# Minibinder substitutions against a Chloroflexota F420-dependent oxidoreductase

The target was a TIGR03667 family PPOX class F420-dependent oxidoreductase from Chloroflexota, or possibly one domain of it.

Target sequence: MTVIISPELGARIDKAYYVWFTTVRSDGMPQPTPVWFIREGETFLIYSQPNAQKIANIAANNKVALSFADSHDAEAFFVIMGEATVDHAPVKANENPIYQQKYAQGIVDIKMTPESMAAMFSSLIRVTPIRVREQ

Starting minibinder, 79 residues: SDDDGDLDDDEEKFFQRLFAAMLAYMKKNGYEFDEEDVRKKAKKYVKSMRESGGDDFKDLSDKEIKDLAKKLVTLFLPN

Here is the predicted structure of the unmutated complex.
């Protein structure tokens, strides 16, 4: 049951600055939010505030989705459905070089430092893909 | 510590401007939110600026505050 992301799909994912991350609330309502992300192997990493609603949602129901739109007319899109885990003592975001390389300017744009960003977004969500839907 | 004491006068003025802009953006765009939760997050953000070494918040225009508020709401406040 190992999902392999093709090199072509991986390149499309790596161009995306953010992703729509859907978690499920305890009342069953899907909750999509935009998040920063990186890939690590076949998984996706999202740093989050530890008290965020998405963290509580994952604790109750670990089924999640990552939704990417490649074009404005939906001729190209893909969705990654998977399971999420939460690590509350991860390798910090400021100590993850792929994360810092991708989001250096974004951190500056919100008037933070790598250290203050990592302190605020101190929990790590890891999404393991189960199914990929692409067009 | 996340609570290093109260905001000083300049920080409080900035916080009020930022918080108002965040609420305005969230209301305009139909976000469901707990106002007290947003207030706490905005305060924590303003305190985090002490560690960035910047005093640039004193010179931000209303447009720059609105742009910052949009980024903060969009990128890391849960709906």
């Amino acid at each position: 049951m190992t999902v392999i992301i093709s090199p072509e799909l991986g390149a499309r994912i790596d161009k995306a600055y953010y992703v729509w991350f859907t978690t499920v609330r305890s009342d069953g309502m899907p909750q999509p939010t935009p998040v920063w992300f990186i890939r690590e192997g076949e998984t996706f990493l999202i740093y989050s505030q530890p008290n965020a609603q998405k963290i509580a949602n994952i604790a109750a129901n670990n089924k999640v989705a990552l939704s990417f739109a490649d074009s404005h007319d939906a001729e190209a899109f893909f969705v990654i459905m998977g399971e999420a885990t939460v690590d509350h003592a991860p390798v910090k975001a400021n100590e993850n070089p792929i994360y810092q390389q991708k989001y250096a300017q974004g951190i500056v744009d919100i008037k933070m430092t790598p250290e203050s960003m990592a302190a605020m977004f101190s929990s790590l969500i890891r999404v393991t893909p189960i199914r990929v839907r692409e067009q | 510590s996340d609570d290093d004491g109260d905001l000083d006068d300049d920080e409080e003025k900035f916080f009020q401007r930022l918080f108002a802009a965040m609420l305005a953006y969230m209301k305009k765009n139909g976000y469901e939110f707990d106002e007290e939760d947003v207030r706490k997050k905005a305060k924590k953000y303003v305190k985090s600026m002490r560690e960035s070494g910047g005093d640039d918040f004193k010179d931000l225009s209303d447009k720059e505050i609105k742009d910052l508020a949009k980024k903060l709401v969009t990128l890391f406040l849960p709906n």

The site included a hydrophobic patch formed by target I110, M112, M120 and F121, along with a strand carrying Q31 and P34 and leading into W36. Binder helices 2 and 4 covered the patch, while the end of helix 4 and the C-terminal tail met the strand. All complexes were modelled, so structures and binding outcomes alike are predictions rather than measurements.

## Helix 2, helix 4 and the hydrophobic patch

Round 1 combined S48->V, T74->I and L75->V. In helix 2, S48 grazed target M112, S116 and M120; in helix 4, T74 lay against target P34 and L75 against target W36. This binder was predicted to engage the target more tightly than the start, and became the running best. V48 and V75 kept their partners and I74 only brushed target P34, but the tail gained contacts with target M112, P34 and A52, suggesting that it had settled more closely.

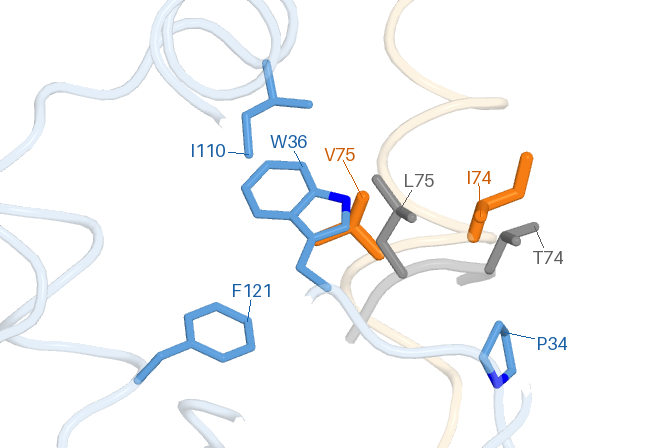
L75->V and T74->I, with old side chains gray, new ones orange, and target P34, W36, I110 and F121 blue. Throughout, dashed lines are the polar contacts of just the one model drawn; some don't hold up in repeat predictions, and the text doesn't count them.

Round 2 tried K44->R, Y45->N, V48->I and F76->W. K44 touched target M120, Y45 hydrogen-bonded to the target I110 backbone, V48 skimmed the patch, and F76 rested on target M112, M120 and F121. Predicted binding was severely impaired. The binder could not be placed reliably, leaving no contacts to explain why.

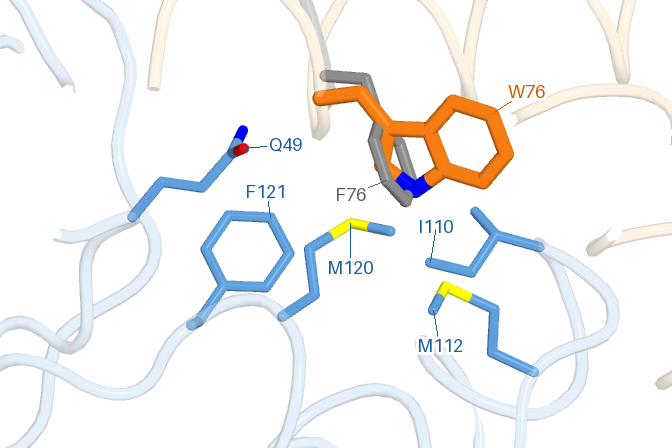
F76->W beside target I110, M112, M120 and F121.

Round 3 made Y45->W, L68->I, L72->A and F76->W. Y45 and both helix 4 leucines met target I110, while F76 covered the rest of the patch. The thing to know about this set is that it greatly weakened the modelled interaction. No dependable arrangement emerged; enlarging the aromatics while altering the leucines may have spoiled the fit.

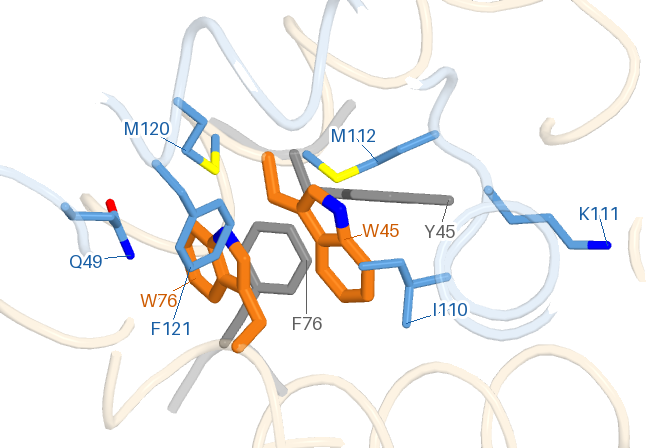
F76->W and Y45->W among target I110, M112, M120 and F121.

## The tail and its neighbours

Round 4 introduced V48->L, S52->N, V75->A and N79->Y. V48 bordered the patch, S52 hydrogen-bonded to target S116, V75 touched target W36, and the terminal N79 hydrogen-bonded to target Q31, Q53 and K54. Binding was expected to fall steeply. The binder's position was uncertain, so no single substitution could be blamed.

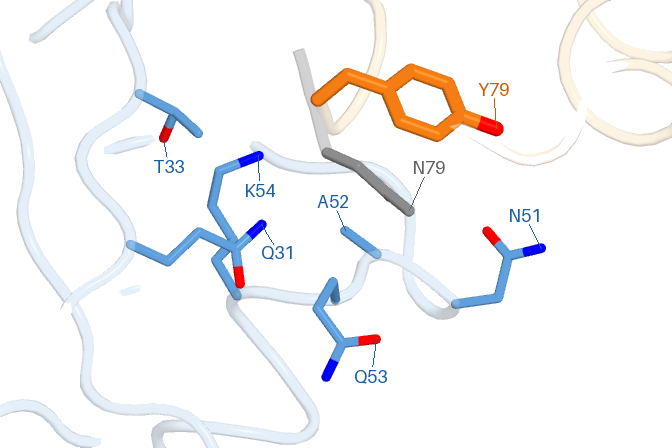
N79->Y near target Q31, A52, Q53 and K54.

Round 5 applied F76->G alone, removing the ring that lay on target M112, M120 and F121 at the start of the tail. Contact with the target was predicted to strengthen greatly, and this became the running best. The G76 backbone hydrogen-bonded to target K54, binder Y31 reached target W20 and P34, and binder K41 reached target Q49, although binder K71 and P78 lost contacts. Glycine's small size and backbone freedom probably let the binder reseat itself.

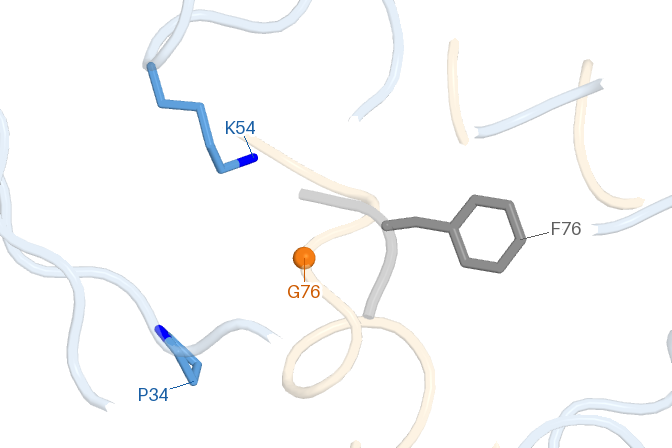
F76->G with target P34 and K54, the old binder laid onto the new pose.

Round 6 brought Y31->I, E32->R, Y45->F and V75->A. Loop residue Y31 touched target W20 and P34, the E32 backbone bonded to target Q31, Y45 bonded to the target I110 backbone, and V75 met target W36, I110 and F121. The computed outcome was an improvement, and all four were carried forward. I31 kept its partners, F45 lay against target I110 and M112, and A75 retained only target W36. A nonpolar ring and a smaller helix end may have fitted better, despite R32 sitting against the like-charged target R25.

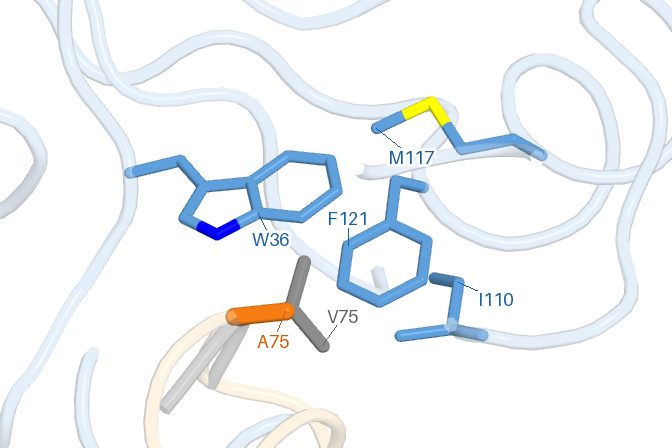
V75->A beside target W36, I110, M117 and F121.

Round 7 tested F45->Y, K71->P, I74->L and N79->F. F45 sat on the patch, K71 formed a salt bridge with target D109, I74 touched target Y18 and paired backbones with target V35, and N79 paired backbones with target Q53 and K54. This binder was predicted to engage less tightly than the running best. Y45 regained its hydrogen bond, but the salt bridge and the bonds to target V35 and K54 disappeared. Proline may also have distorted helix 4.

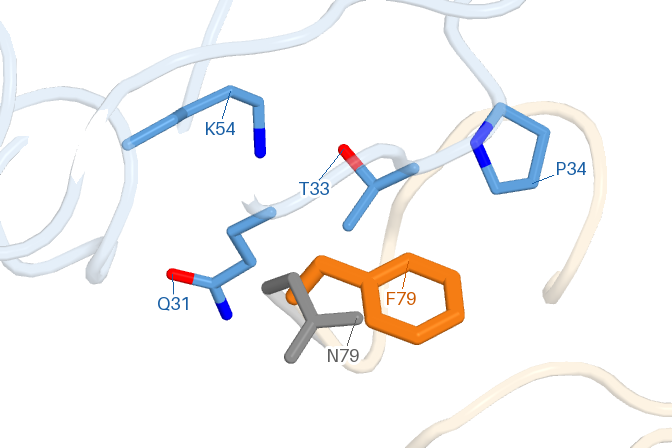
N79->F near target Q31, T33, P34 and K54.

## Around target Q49 and F121

Round 8 made L77->M in the tail, where leucine touched target M120 and F121 and its backbone bonded to target Q49. Binding-wise, the modelled variant was essentially unchanged, and it was not kept. M77 held only target F121, but binder V48 picked up target M120, perhaps compensating.

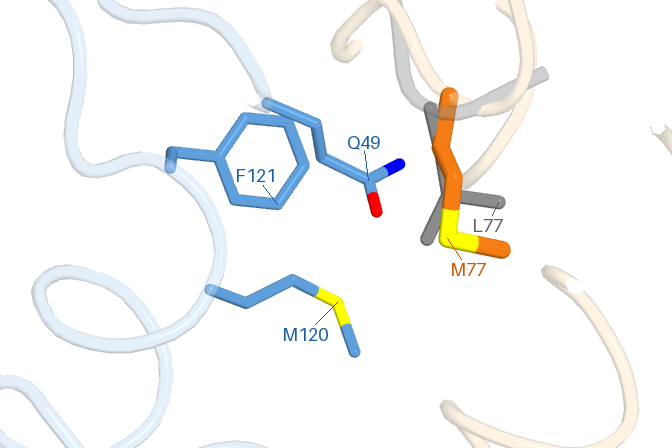
L77->M beside target Q49, M120 and F121.

Round 9 tried K41->M in helix 2. The lysine lay along target Q49 and N51 and hydrogen-bonded to the latter's backbone. The substitution left the predicted interaction about where it was, and K41 stayed. M41 touched the same residues without the bond, suggesting that the lysine's charged tip added little.

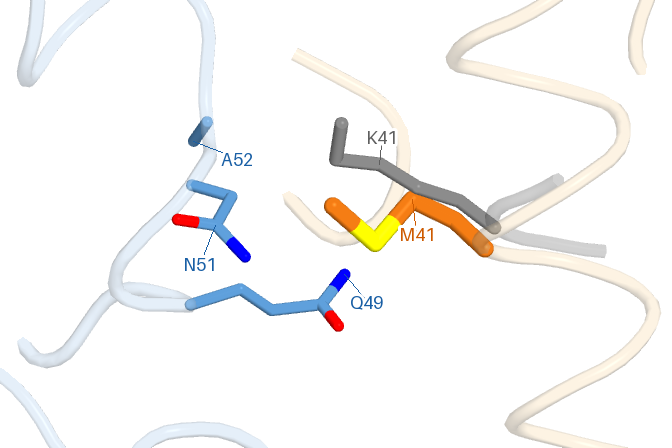
K41->M beside target Q49, N51 and A52.

Round 10 combined V48->A, A75->V, G76->N and L77->A. V48 touched target M112, A75 touched target W36, G76 bonded to target K54, and L77 covered target M120 and F121. The model expected binding to fall sharply. V75 and N76 now met target F121, A77 shifted to target T33 and K54, and binder K44 lost target M120. Added bulk ahead of a trimmed position 77 probably pushed the tail out of register.

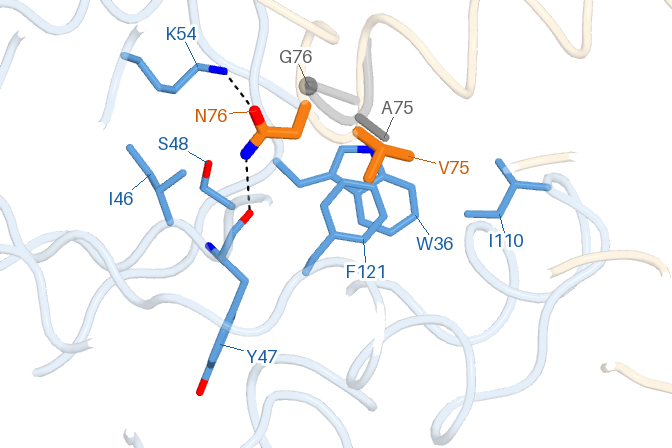
G76->N and A75->V among target W36, K54, I110 and F121.

## The rim at target D109, K111 and S116

Round 11 applied R32->E, V48->R, K71->R and I74->V, at positions touching target R25, M112, D109 and Y18, respectively. Contact with the target was predicted to weaken greatly. No trustworthy complex resulted, though arginine at 48 would plausibly sit badly against the hydrophobic patch.

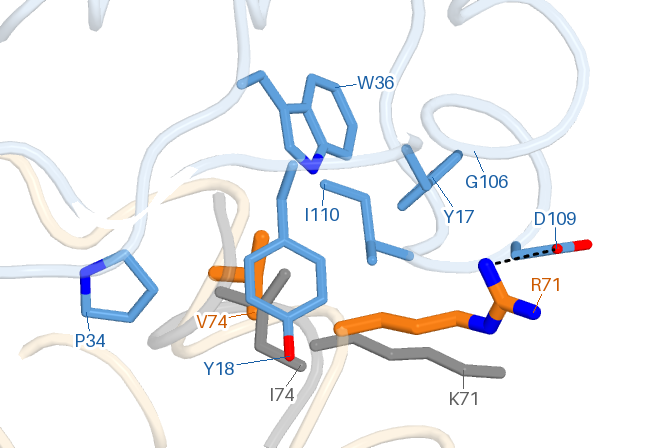
I74->V and K71->R near target Y18, P34, D109 and I110.

Round 12 introduced S52->D, G53->K, G54->N and P78->V. S52, at the end of helix 2, hydrogen-bonded to target S116; the other three were loop residues with no lasting target contact. The predicted outcome was an improvement, giving a new running best. D52 kept the bond, N54 bonded to the target K111 backbone, the V78 backbone bonded to target K54, and K53 had no steady partner. Binder D56 also gained a salt bridge with target K111. These added polar links probably helped together.

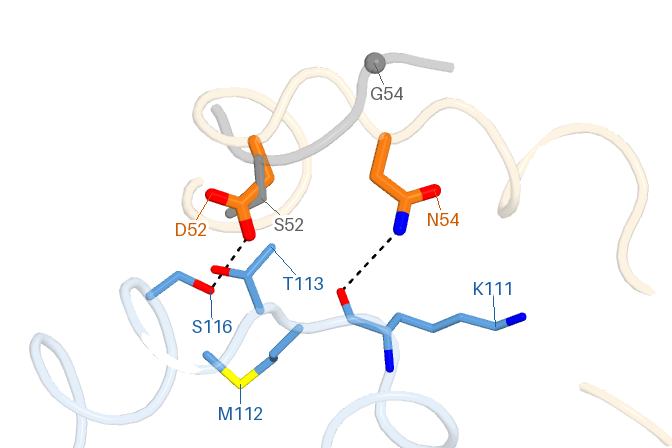
S52->D and G54->N beside target K111, M112, T113 and S116.

## The end of helix 4 and the C-terminus

Round 13 made K41->Q, I74->S, A75->L and G76->L. The old residues contacted target Q49, Y18, W36 and K54, respectively. This binder was predicted to engage far less tightly than the running best. Q41 bonded to target Q49 and both leucines reached the patch, but S74 disengaged, and binder I31 and R32 lost their packing. The bulk seemingly undid the seating gained with G76.

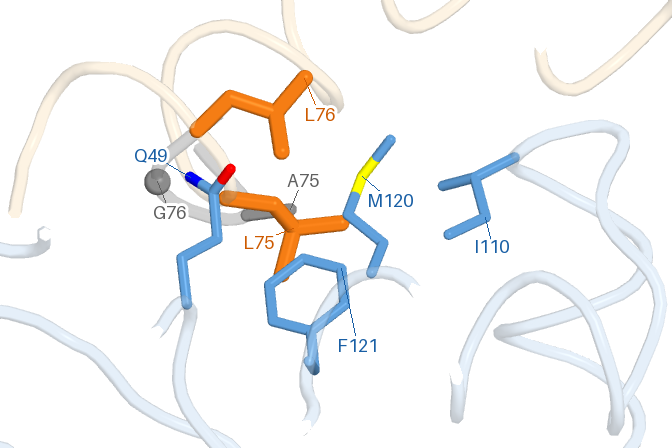
G76->L and A75->L with target Q49, I110, M120 and F121, the old binder laid onto the new pose.

Round 14 tested F45->V, L72->I, V73->I and N79->L. F45 and L72 shared target I110, V73 grazed target P34, and N79 met target Q31, T33, Q53 and K54. Computed binding was impaired. The isoleucines kept the old contacts, but V45 traded target I110 for M120, and L79 lost the bonds to target Q31 and K54. Either change could have contributed.

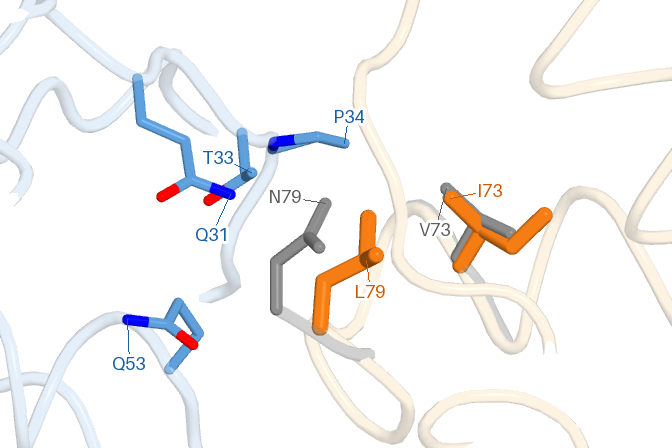
N79->L and V73->I near target Q31, T33, P34 and Q53.

Round 15 combined N54->E, A75->V, L77->A and N79->R. N54 bonded to target K111, A75 touched target W36, L77 covered target M120 and F121, and N79 bonded to target Q31, Q53 and K54. Together they greatly weakened the predicted interaction. V75 spread onto the patch, E54 lost its bond, A77 lost the leucine's packing, and R79 came close to target R25. Lost hydrophobic cover and charge repulsion were plausible causes.

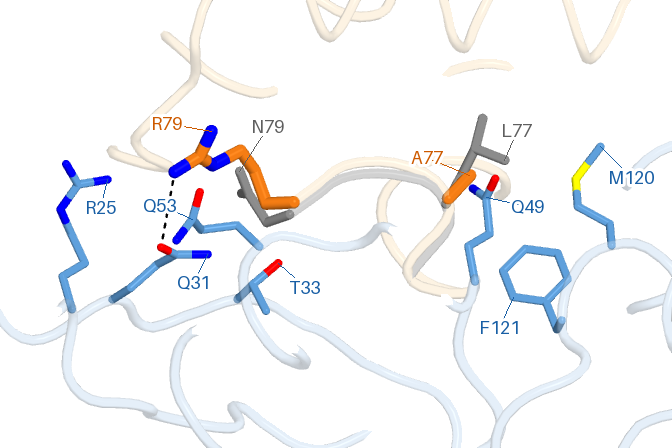
N79->R and L77->A among target R25, Q31, Q49, M120 and F121.

## Target W20 and P34, and the helices over I110

Round 16 tried I31->V, K44->Y, L68->E and N79->V. I31 touched target W20 and P34, K44 target M120, and L68 target I110 and K111, while N79 bonded to target Q31, Q53 and K54. Binding was expected to drop greatly. The first three kept their neighbours, but V79 retained only the K54 bond among these, and the salt bridges to target D109 and K111 vanished. A carboxylate at 68 may have disturbed those charge pairs.

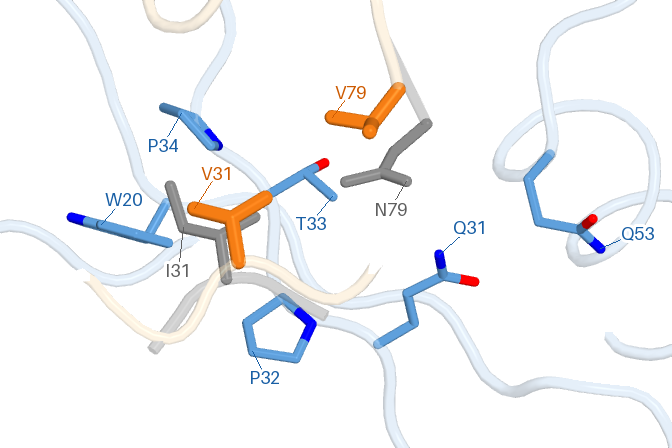
N79->V and I31->V near target W20, Q31, T33 and P34.

Round 17 applied I31->T, K41->N and K44->M. I31 rested on target W20 and P34, K41 on target Q49, and K44 on target M120. Contact with the target was predicted to weaken. N41 bonded to target Q49 and M44 kept its partner, but T31 only brushed target W20 and P32, and binder L77 lost its backbone bond. Threonine was probably too small and polar for that surface.

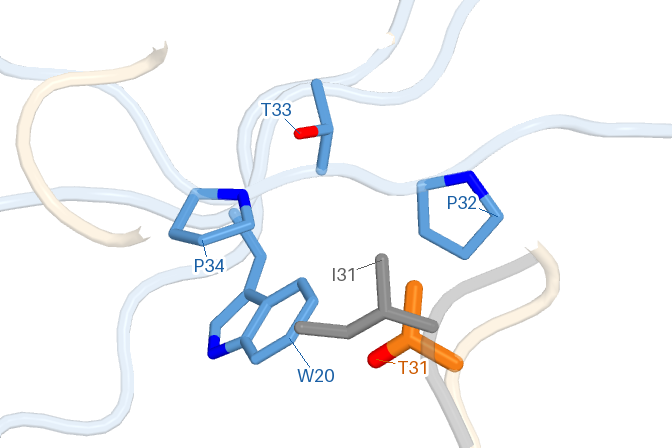
I31->T beside target W20, P32, T33 and P34.

Round 18 brought D52->N, L72->I and A75->F, at positions contacting target S116, I110 and W36, respectively. The computed outcome was a large decline. Those contacts survived and F75 also reached target I110, M117 and F121, yet binder N54 and L68 let go of target K111. The ring may have wedged the binder away from that rim.

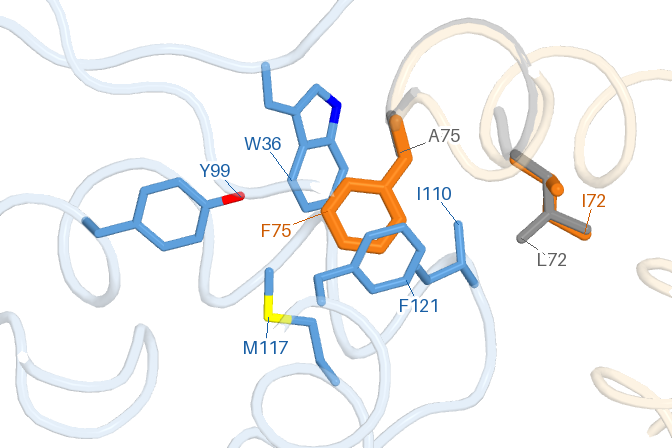
A75->F and L72->I among target W36, I110, M117 and F121.

Round 19 made I31->F, F45->D and D56->E. I31 touched target W20 and P34, F45 covered target I110 and M112, and D56 in helix 3 paired with target K111. This binder was predicted to engage far less tightly than the running best. F31 and E56 preserved the earlier contacts, but D45 merely grazed target M112 and M120, and binder N54 lost its bond. Placing a charge where a ring had covered the patch was the likeliest cause.

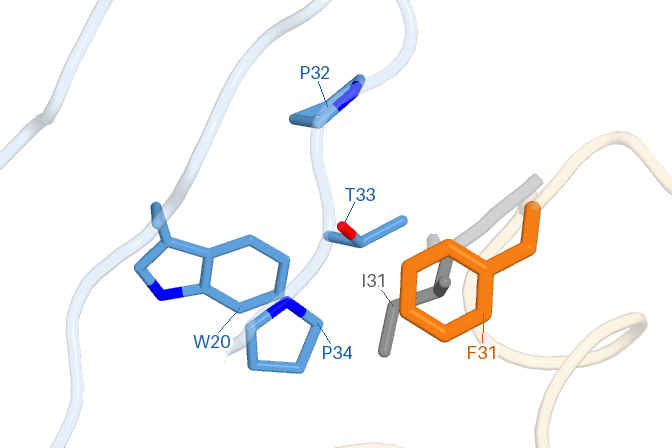
I31->F beside target W20, P32, T33 and P34.

## The whole interface

The best design came from round 12 and also carried the changes from rounds 1, 5 and 6. Its predicted binding was far better than the start's, and its interface was modelled with confidence.

Final sequence: SDDDGDLDDDEEKFFQRLFAAMLAYMKKNGIRFDEEDVRKKAKKFVKVMREDKNDDFKDLSDKEIKDLAKKLVIAGLVN

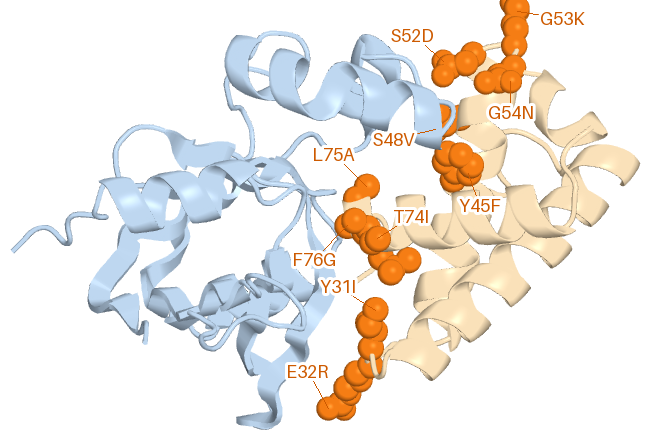
The final complex, with the target pale blue, the binder pale orange, and side chains that differ from the start as orange spheres.

The predictions favored nonpolar cover on the target's hydrophobic surfaces: binder F45, L68 and L72 around target I110, L77 on target M120 and F121, I31 on target W20 and P34, and I74 on target Y18. They also favored small residues where helix 4 became the tail. G76 was the only gain isolated by a single substitution; support for A75 and the rest came from combined changes. Methionine was tolerated at binder positions 41 and 77.

At the edges, the favored design used polar partners: binder D52 for target S116, N54 and D56 for target K111, K71 for target D109, and a tail ending in N79 that hydrogen-bonded to target Q31, Q53 and K54. The predictions disfavored combinations with bulk at binder 75 or 76, alanine at 77, a small or polar residue at 45, charge at 48 or 68, or a replacement for N79. Extra packing from a large side chain did not pay when it came with the loss of contacts elsewhere.